User: The target is a death-on-curing family toxin of a type II toxin-antitoxin system from Actinomycetota: MTEYLTLKQLITIACRVTASAEPPVRDWGLLESALARPQANIFGADAYPTVHEKVAALMHSLARNHALIDGNKRLAFMAAYMMYSLNGYELDPPSVDDGEEFVLAVARGDHEVPEIAKVLATWAAPFG

The starting binder is a nanobody: EVQLVESGGGLVQPGGSLRLSCAASGFWFDDDPTSWVRQAPGKGLEWIGRISINGKAFYNPSLQSLVTISRDNSKNTLYLQMNSLRAEDTATYYCARDFAVDFRKIFYWGQGTTVTVSS

Co-folded model of the target and the binder:
């Protein structure tokens, strides 16, 4: 069964990526919307059936929705990393630059969830 | 300052049990994912398992029946319970915490605690 990030966990991640004691949240509703998206249901079925699609949905929303004043791309990457970790995967891009460039492209609107899921699947390795 | 300190190692007879501790301090995130890893003399690193921020543990399948990872967040301490120990379990045991910031994964390692399984 898929494990999901909580709002408390996402807030803690936001504080960490911005090096702040208080998260620089611009819009709490957008933060909560991004958290809810991986569990979206369409006609009684998961909108995002695989762990890769679920993480991709989370990343897409966090990178694009501007829920924070600053640090949205870093939040999107670290939230994806942590959601994979909850589910037994290590997210490991080929390099720091590849990870950063990809999240920047997602933030620009260059990729939709299915494409993001394919990339993440190549970077995510089961623990061991 | 970020620190991980392992303890609880020592000499144990084959078939015995041992609980190792890993105390963490200086982290913003008390429940960051944390791993146990070991290195037998003259060998490479072997991953034992990891505990997620939700407390779910994942194990190396070859060791799963012998080890249990648990965490006490009130003490920021990770435990490795090992049972039915064999001579081949002789190793230095490390806890490691990966700490993702920005697009980088930063690893912190303890100094290790040595377990010797011997008659």
């Amino acid at each position: 069964m898929t494990e999901y990030l909580t709002l408390k966990q996402l807030i803690t991640i936001a504080c960490r990526v911005t090096a702040s004691a208080e998260p620089p949240v611009r819009d709490w509703g957008l933060l909560e919307s991004a958290l809810a998206r991986p569990q979206a249901n369409i006609f009684g079925a998961d909108a995002y059936p695989t762990v890769h699609e679920k993480v991709a949905a989370l990343m897409h929303s966090l990178a694009r929705n501007h829920a924070l004043i600053d640090g949205n791309k870093r939040l999107a990457f670290m939230a994806a990393y942590m959601m994979y970790s909850l589910n037994g995967y290590e997210l490991d891009p080929p390099s720091v630059d590849d990870g950063e460039e990809f999240v920047l492209a997602v933030a620009r609107g260059d990729h939709e969830v299915p494409e993001i899921a394919k990339v993440l699947a190549t970077w995510a390795a089961p623990f061991g | 300052e970020v620190q991980l300190v392992e303890s609880g190692g020592g000499l144990v007879q084959p078939g015995g049990s041992l609980r190792l501790s890993c105390a963490a301090s200086g982290f913003w995130f008390d429940d960051d994912p944390t791993s146990w890893v070991r290195q037998a003399p003259g060998k490479g690193l072997e991953w034992i398992g990891r505990i997620s921020i939700n407390g779910k543990a994942f194990y190396n399948p070859s060791l799963q029946s012998l080890v249990t990872i648990s965490r006490d967040n009130s003490k920021n301490t990770l435990y490795l319970q090992m049972n039915s120990l064999r001579a081949e379990d002789t190793a230095t045991y490390y806890c490691a915490r990966d700490f993702a910031v920005d697009f980088r994964k930063i690893f912190y390692w303890g100094q290790g605690t040595t377990v010797t399984v011997s008659s």

Where does it sit?

Expert: It covers a largely helical surface. CDR1 meets target Arg16, CDR2 lies against target Gln9 and Leu86, and CDR3 reaches target Arg74, Phe77 and Tyr81. Numbering is sequential along each chain, not by an antibody scheme. All structures and binding effects here are computed predictions, not experimental findings.

User: Call the best design so far the incumbent. Does a variant with the swaps Asp32Glu, Phe99Asp and Phe103His bind less well than it?

Expert: Yes, it is predicted to bind far less well, so the starting design stays. Binder Asp32 originally forms a salt bridge with target Arg16, which binder Phe99 also touches, while binder Phe103 nestles among target residues including Phe77 and Val103. The variant cannot be placed reliably, so its contacts are unknown and no single swap takes the blame.

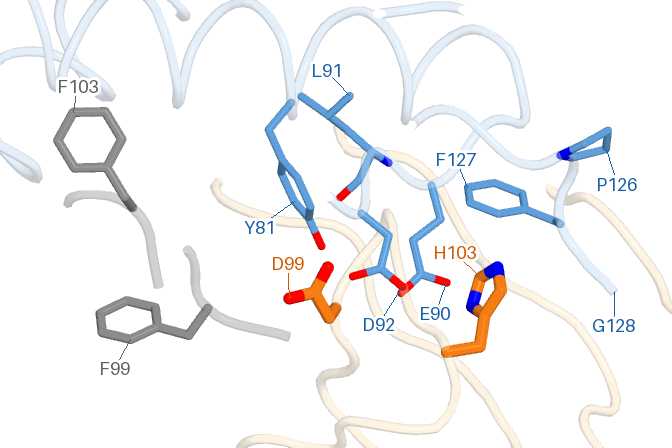
Phe103His and Phe99Asp laid onto the earlier pose, with old side chains gray, new ones orange and target residues, including Tyr81, Glu90 and Phe127, blue. The close-ups each come from a single predicted structure, whose polar contacts are dashed; the description keeps to bonds found in a majority of the models.

User: Do Asp98Ile and Ala100Trp make it a weaker binder?

Expert: Not weaker; far stronger in the prediction, and this becomes the incumbent. In CDR3, Asp98 gives up a hydrogen bond to target Tyr81, which isoleucine only grazes. Binder Trp100 keeps alanine's contacts with target Met78 and Tyr81 and adds Phe77. Covering this hydrophobic patch or removing a nearby charge could help, but the trial cannot separate them.

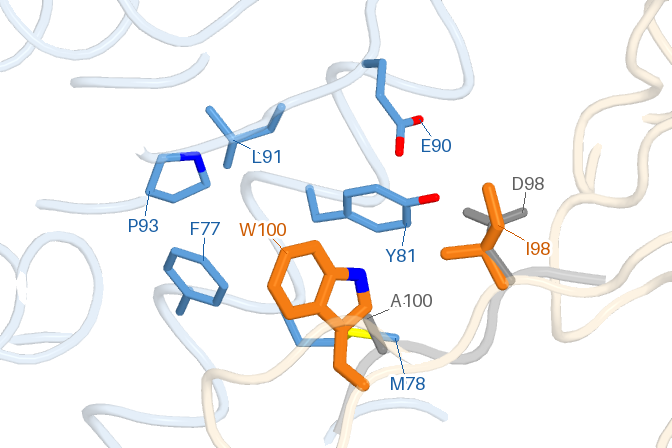
Ala100Trp and Asp98Ile beside target Phe77, Met78, Tyr81 and Glu90.

User: Is it true that Asp32Glu, Pro33Met and Phe103Leu leave binding unaffected?

Expert: No, predicted binding drops sharply. Binder residue 32 loses its salt bridge to target Arg16, and residue 33 moves from target Tyr81 and Met82 to Ser85 and Phe127. Binder Leu103 still touches target Phe77 and gains Met78, but loses Arg74 and Val103. Any of these could contribute.

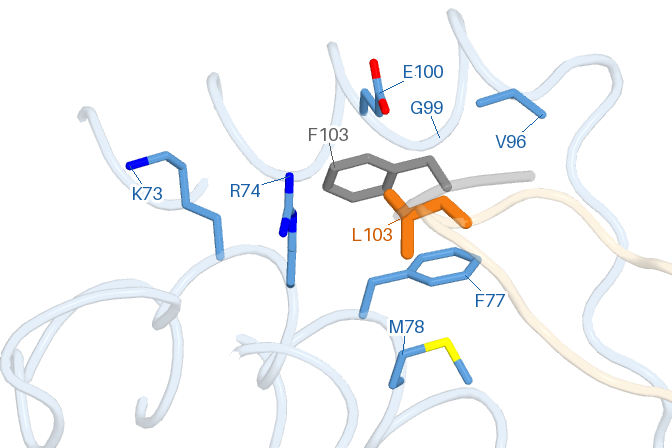
Phe103Leu among target Arg74, Phe77, Met78 and Glu100.

User: Do Asp31Glu and Phe58Tyr give better affinity than the incumbent has?

Expert: No, predicted affinity is about equal, so neither is kept. In CDR1, Glu31 trades a backbone hydrogen bond with target Arg16 for a salt bridge. In CDR2, Tyr58 retains most of phenylalanine's packing and adds hydrogen bonds to the target backbone at Leu86 and Gly88. These polar contacts may only repay the cost of displacing water.

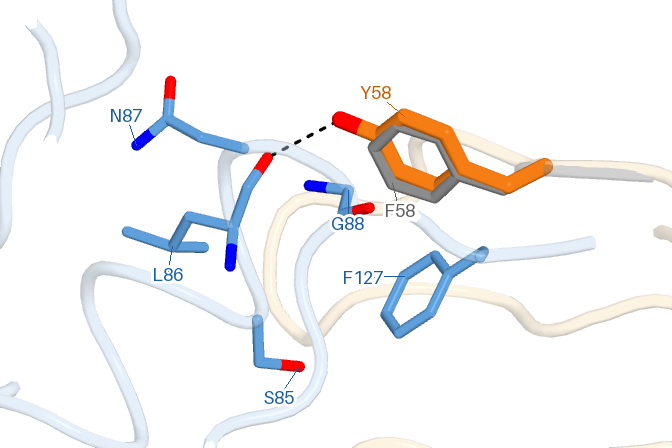
Phe58Tyr beside target Leu86, Asn87, Gly88 and Phe127.

User: Does the Asn54Thr variant bind less well?

Expert: Yes, less well in the model. Asn54 in CDR2 hydrogen-bonds to target Glu3 and Gln9. Threonine keeps only the contact with target Leu86, which binder Ser52 now loses. Its shorter side chain probably cannot reach the amide's partners.

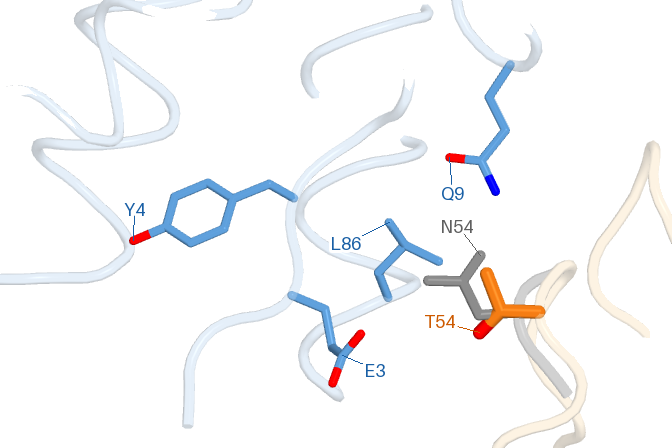
Asn54Thr near target Glu3, Gln9 and Leu86.

User: Does Phe103Asn make it a weaker binder?

Expert: Yes, it is predicted to be much weaker. The CDR3 phenylalanine rests against target Arg74, Phe77, Glu100 and Val103, whereas asparagine hardly reaches the surface. Binder Arg104 also loses target Val96. A small polar amide seems a poor substitute for a ring filling this site.

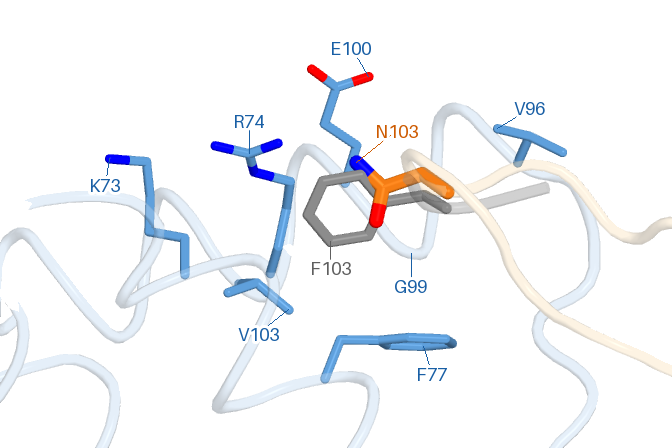
Phe103Asn among target Arg74, Phe77, Glu100 and Val103.

User: Is it true that Asp31Glu alone leaves binding unaffected?

Expert: Yes, computed binding is essentially unchanged, and the incumbent stays. Either binder side chain touches target Thr12, and glutamate again replaces the backbone hydrogen bond to target Arg16 with a salt bridge. It appears to be an even trade.

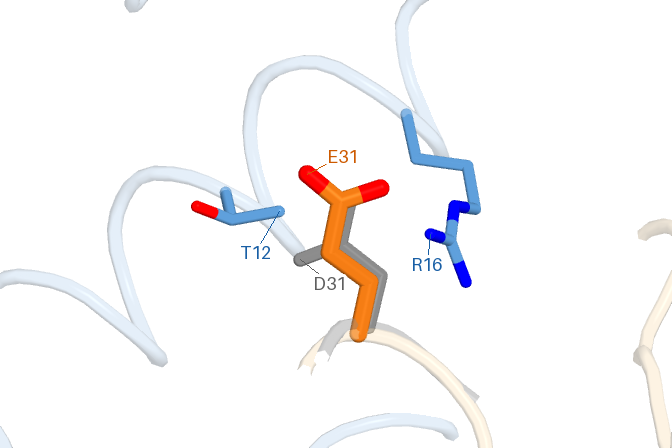
Asp31Glu beside target Thr12 and Arg16.

User: Do Ile53Phe, Lys56Tyr and Trp100Val give better affinity?

Expert: No, predicted affinity is far poorer. In CDR2, Phe53 adds target Leu5, but its neighbor Asn54 loses the hydrogen bond to target Gln9. Binder residue 56 goes from brushing target Leu86 to no lasting contact, and binder Val100 loses target Met78. The separate costs are unclear from this trial.

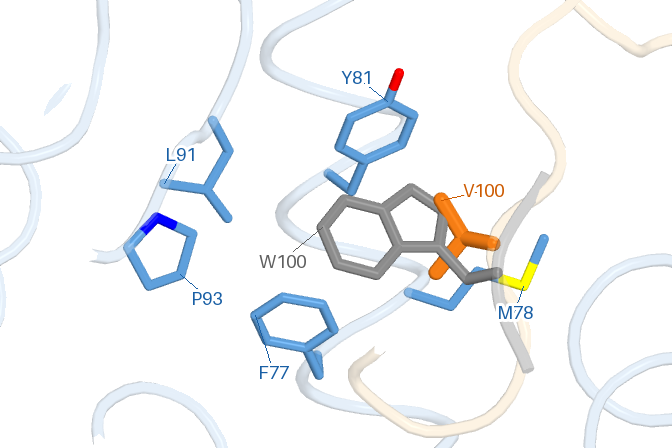
Trp100Val beside target Phe77, Met78 and Tyr81.

User: Does the variant with Asp32Tyr, Asn54Asp and Ile98Phe bind less well?

Expert: Yes, far less well by prediction. Binder Tyr32 meets target Met78 and Met82 but gives up the salt bridge to Arg16. Binder Asp54 loses asparagine's hydrogen bonds and brings negative charge near target Glu3. Closer packing of binder Phe98 against target Tyr81 and Glu90 apparently cannot compensate.

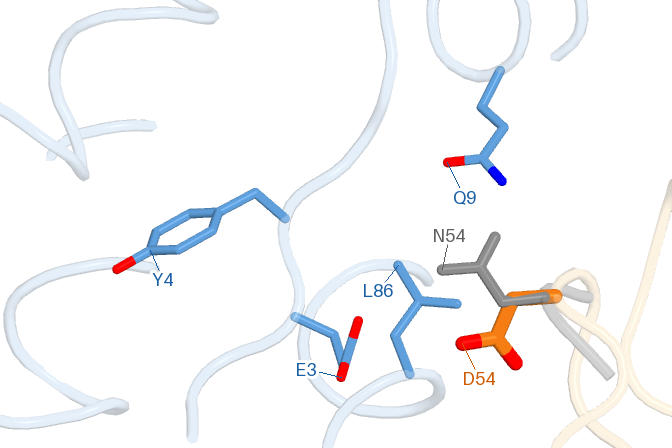
Asn54Asp near target Glu3, Gln9 and Leu86.

User: Do Pro33Tyr and Asn54Leu make it a weaker binder?

Expert: Yes, much weaker in the model. Binder Tyr33 keeps target Tyr81 but loses Met82. Binder Leu54 lies against target Gln9, Met82 and Leu86, yet its side chain cannot hydrogen-bond. Binder Ser52 and Ile53 lose contacts too, suggesting that CDR2 sits less snugly.

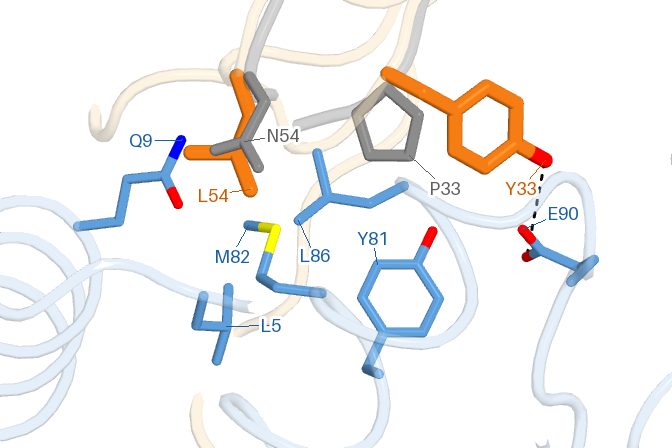
Asn54Leu and Pro33Tyr near target Gln9, Tyr81, Met82 and Leu86, with the old binder laid onto the new pose.

User: Is it true that Asp31Glu, Phe99Tyr and Trp100Val leave binding unaffected?

Expert: No, predicted binding rises, and all three enter the incumbent. Binder Tyr99 rests on target Arg16, where the outgoing phenylalanine has no stable contact. Binder Val100 gives up target Phe77 and Met78 but keeps Tyr81, which binder Lys105 now touches too. Binder Glu31 retains only target Thr12. Since that swap is neutral alone, the CDR3 pair is the likelier source of the gain.

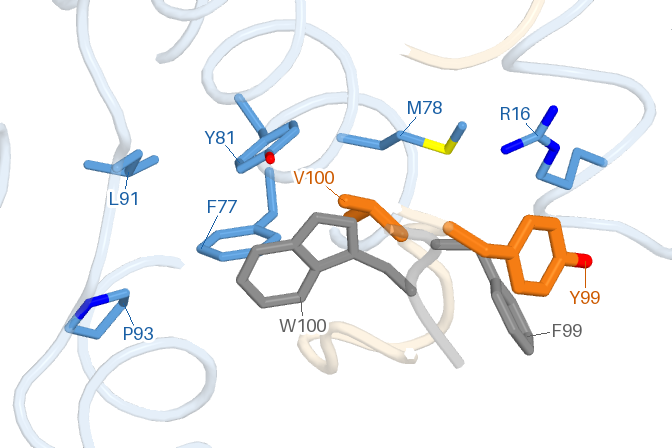
Trp100Val and Phe99Tyr with target Arg16, Phe77, Met78 and Tyr81.

User: Does Phe58Leu give better affinity than this incumbent has?

Expert: No, computed affinity is poorer. Binder Phe58 spans target Leu86, Asn87, Gly88 and Phe127, while leucine reaches only Phe127. Binder Asn54 also loses its bond to target Gln9. The broad ring may help seat CDR2.

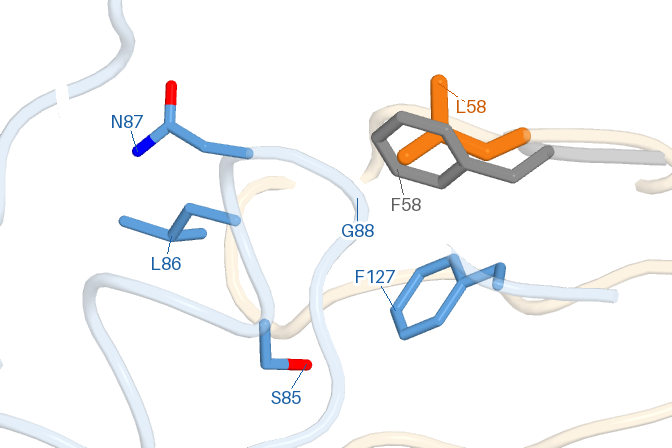
Phe58Leu beside target Leu86, Asn87, Gly88 and Phe127.

User: Does the variant with Asp32Gln, Phe58Ala and Val100Glu bind less well?

Expert: Yes, it is expected to bind far less well. The swaps remove the charge paired with target Arg16, delete the ring lying on target Phe127, and put an acid where valine meets target Tyr81. Each could hurt, but no dependable pose shows the new contacts.

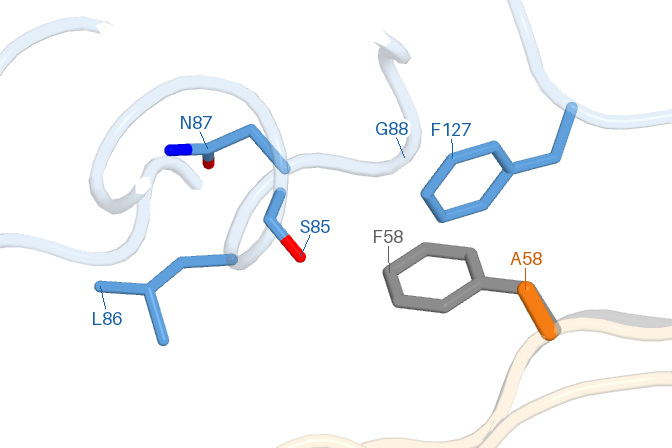
Phe58Ala laid onto the earlier pose, near target Leu86, Gly88 and Phe127.

User: Do Pro33Phe, Phe58Met and Ile98Leu make it a weaker binder?

Expert: Yes, far weaker by prediction. Binder Phe33 extends from target Met82 to Ser85 and Leu86, while binder Met58 loses target Phe127 and merely skims the nearby surface. Binder residue 98 remains marginal. Losing the ring at 58 plausibly hurts, as may the bulk at 33.

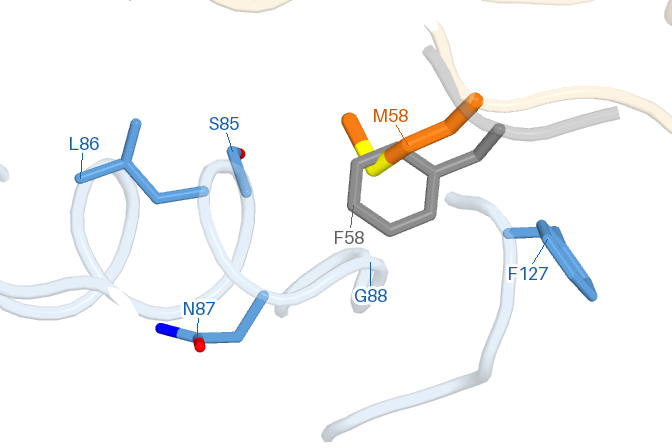
Phe58Met near target Ser85, Leu86, Gly88 and Phe127.

User: Is it true that Ile53Phe alone leaves binding unaffected?

Expert: No, modelled binding falls steeply. The ring keeps isoleucine's contacts with target Gln9 and Leu86 and adds Leu5 and Met82, but binder Asn54 again loses its hydrogen bond to target Gln9. The extra bulk may displace that neighbor, so more contact need not mean a better fit.

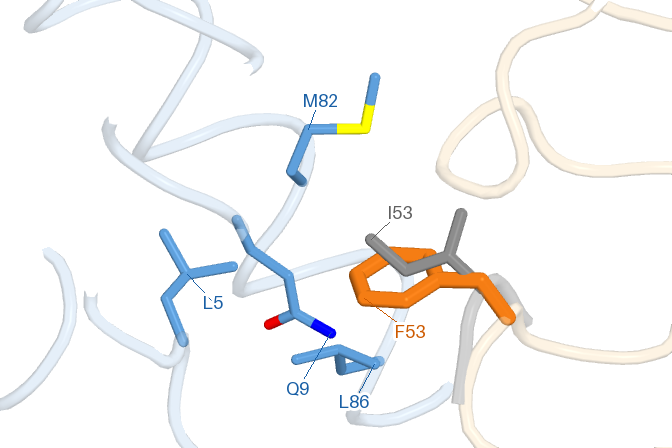
Ile53Phe among target Leu5, Gln9, Met82 and Leu86.

User: Does Asp102Gly give better affinity?

Expert: Yes, predicted affinity is better, and this becomes the incumbent. CDR3 loses a salt bridge to target Arg74, which glycine scarcely touches. However, binder Val100 gains a backbone hydrogen bond to target Arg16, binder Val101 settles against the same arginine, and binder Ile53 reaches target Met82. Glycine's flexibility may let the loop fit more closely.

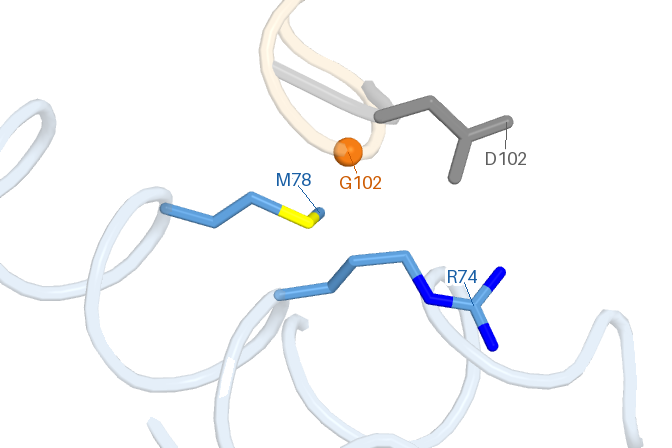
Asp102Gly near target Arg74 and Met78.

User: Does the Ile106Thr variant bind less well?

Expert: No, just as well in the model, and the incumbent stays. Neither side chain at this CDR3 position makes lasting contact with the target, which probably explains the indifference.

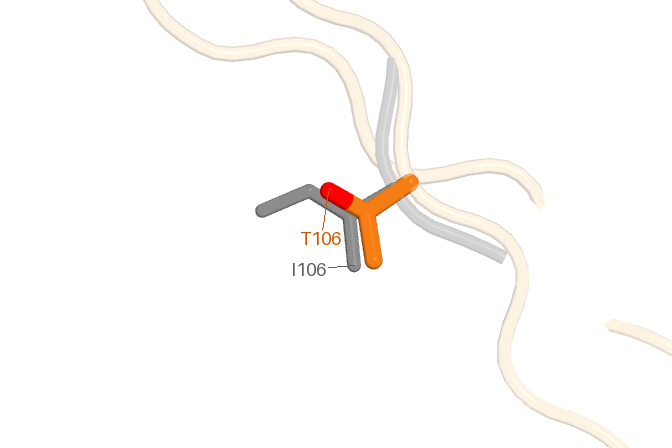
Ile106Thr, with no target residue close enough to draw.

User: Do Pro33Leu, Val100Gln and Val101Gln make it a weaker binder?

Expert: Yes, it is predicted to be weaker. Binder residue 33 leaves target Met82 for Tyr81, Ser85 and Phe127. Binder Gln100 keeps target Arg16 and Tyr81 but loses Met78, while binder Gln101 adds a hydrogen bond to the backbone of target Arg16. The lost methionine contacts may outweigh the gains.

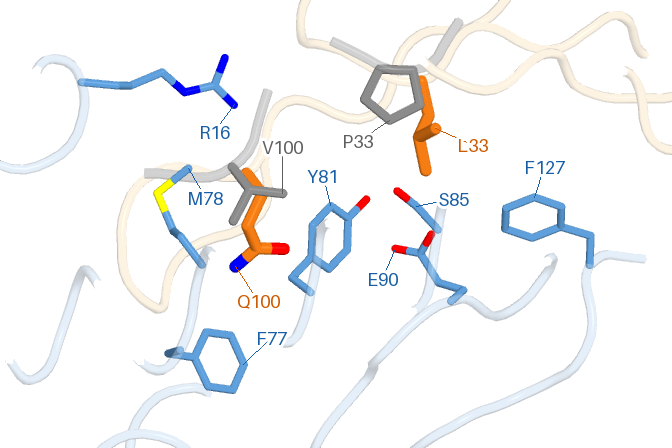
Val100Gln and Pro33Leu with target Arg16, Met78, Tyr81, Ser85 and Phe127.

User: Which design is best overall?

Expert: The one carrying Asp31Glu, Asp98Ile, Phe99Tyr, Ala100Val and Asp102Gly, predicted to bind far better than the start, with a confidently modelled interface: EVQLVESGGGLVQPGGSLRLSCAASGFWFDEDPTSWVRQAPGKGLEWIGRISINGKAFYNPSLQSLVTISRDNSKNTLYLQMNSLRAEDTATYYCARIYVVGFRKIFYWGQGTTVTVSS

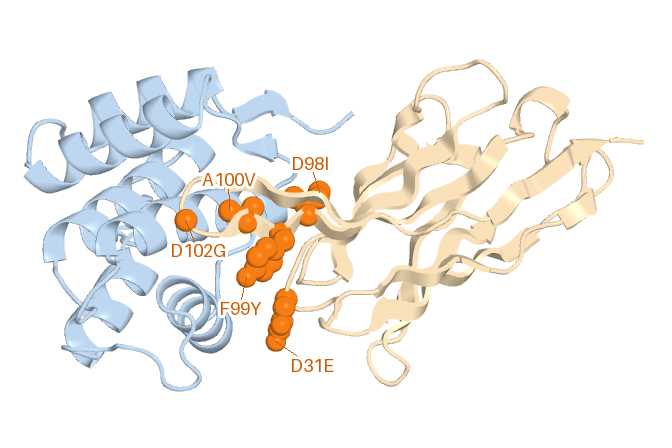
The final complex, with the target pale blue, the binder pale orange and side chains that differ from the start as orange spheres.

User: What does this target want from a binder?

Expert: The predictions favor an aromatic ring at binder position 103, against target Arg74, Phe77 and Val103, and phenylalanine or tyrosine at binder 58, against target Gly88 and Phe127. In CDR2 they favor Ile53 beside Asn54, whose amide bonds to target Glu3 and Gln9.

Around target Arg16, they favor binder Asp32 for a salt bridge and Tyr99 and Val101 for packing, with glycine at binder 102. Nonpolar binder residues at 33, 98 and 100 appear to suit the patch around target Tyr81 and Met82. Apart from the glycine, these preferences rest on combined swaps and are less certain.

They disfavor a small polar residue at binder 103, losing the ring at 58, adding a ring at 53 and replacing the amide at 54. Every variant altering binder Asp32 or Pro33 also fares worse, though always alongside other swaps.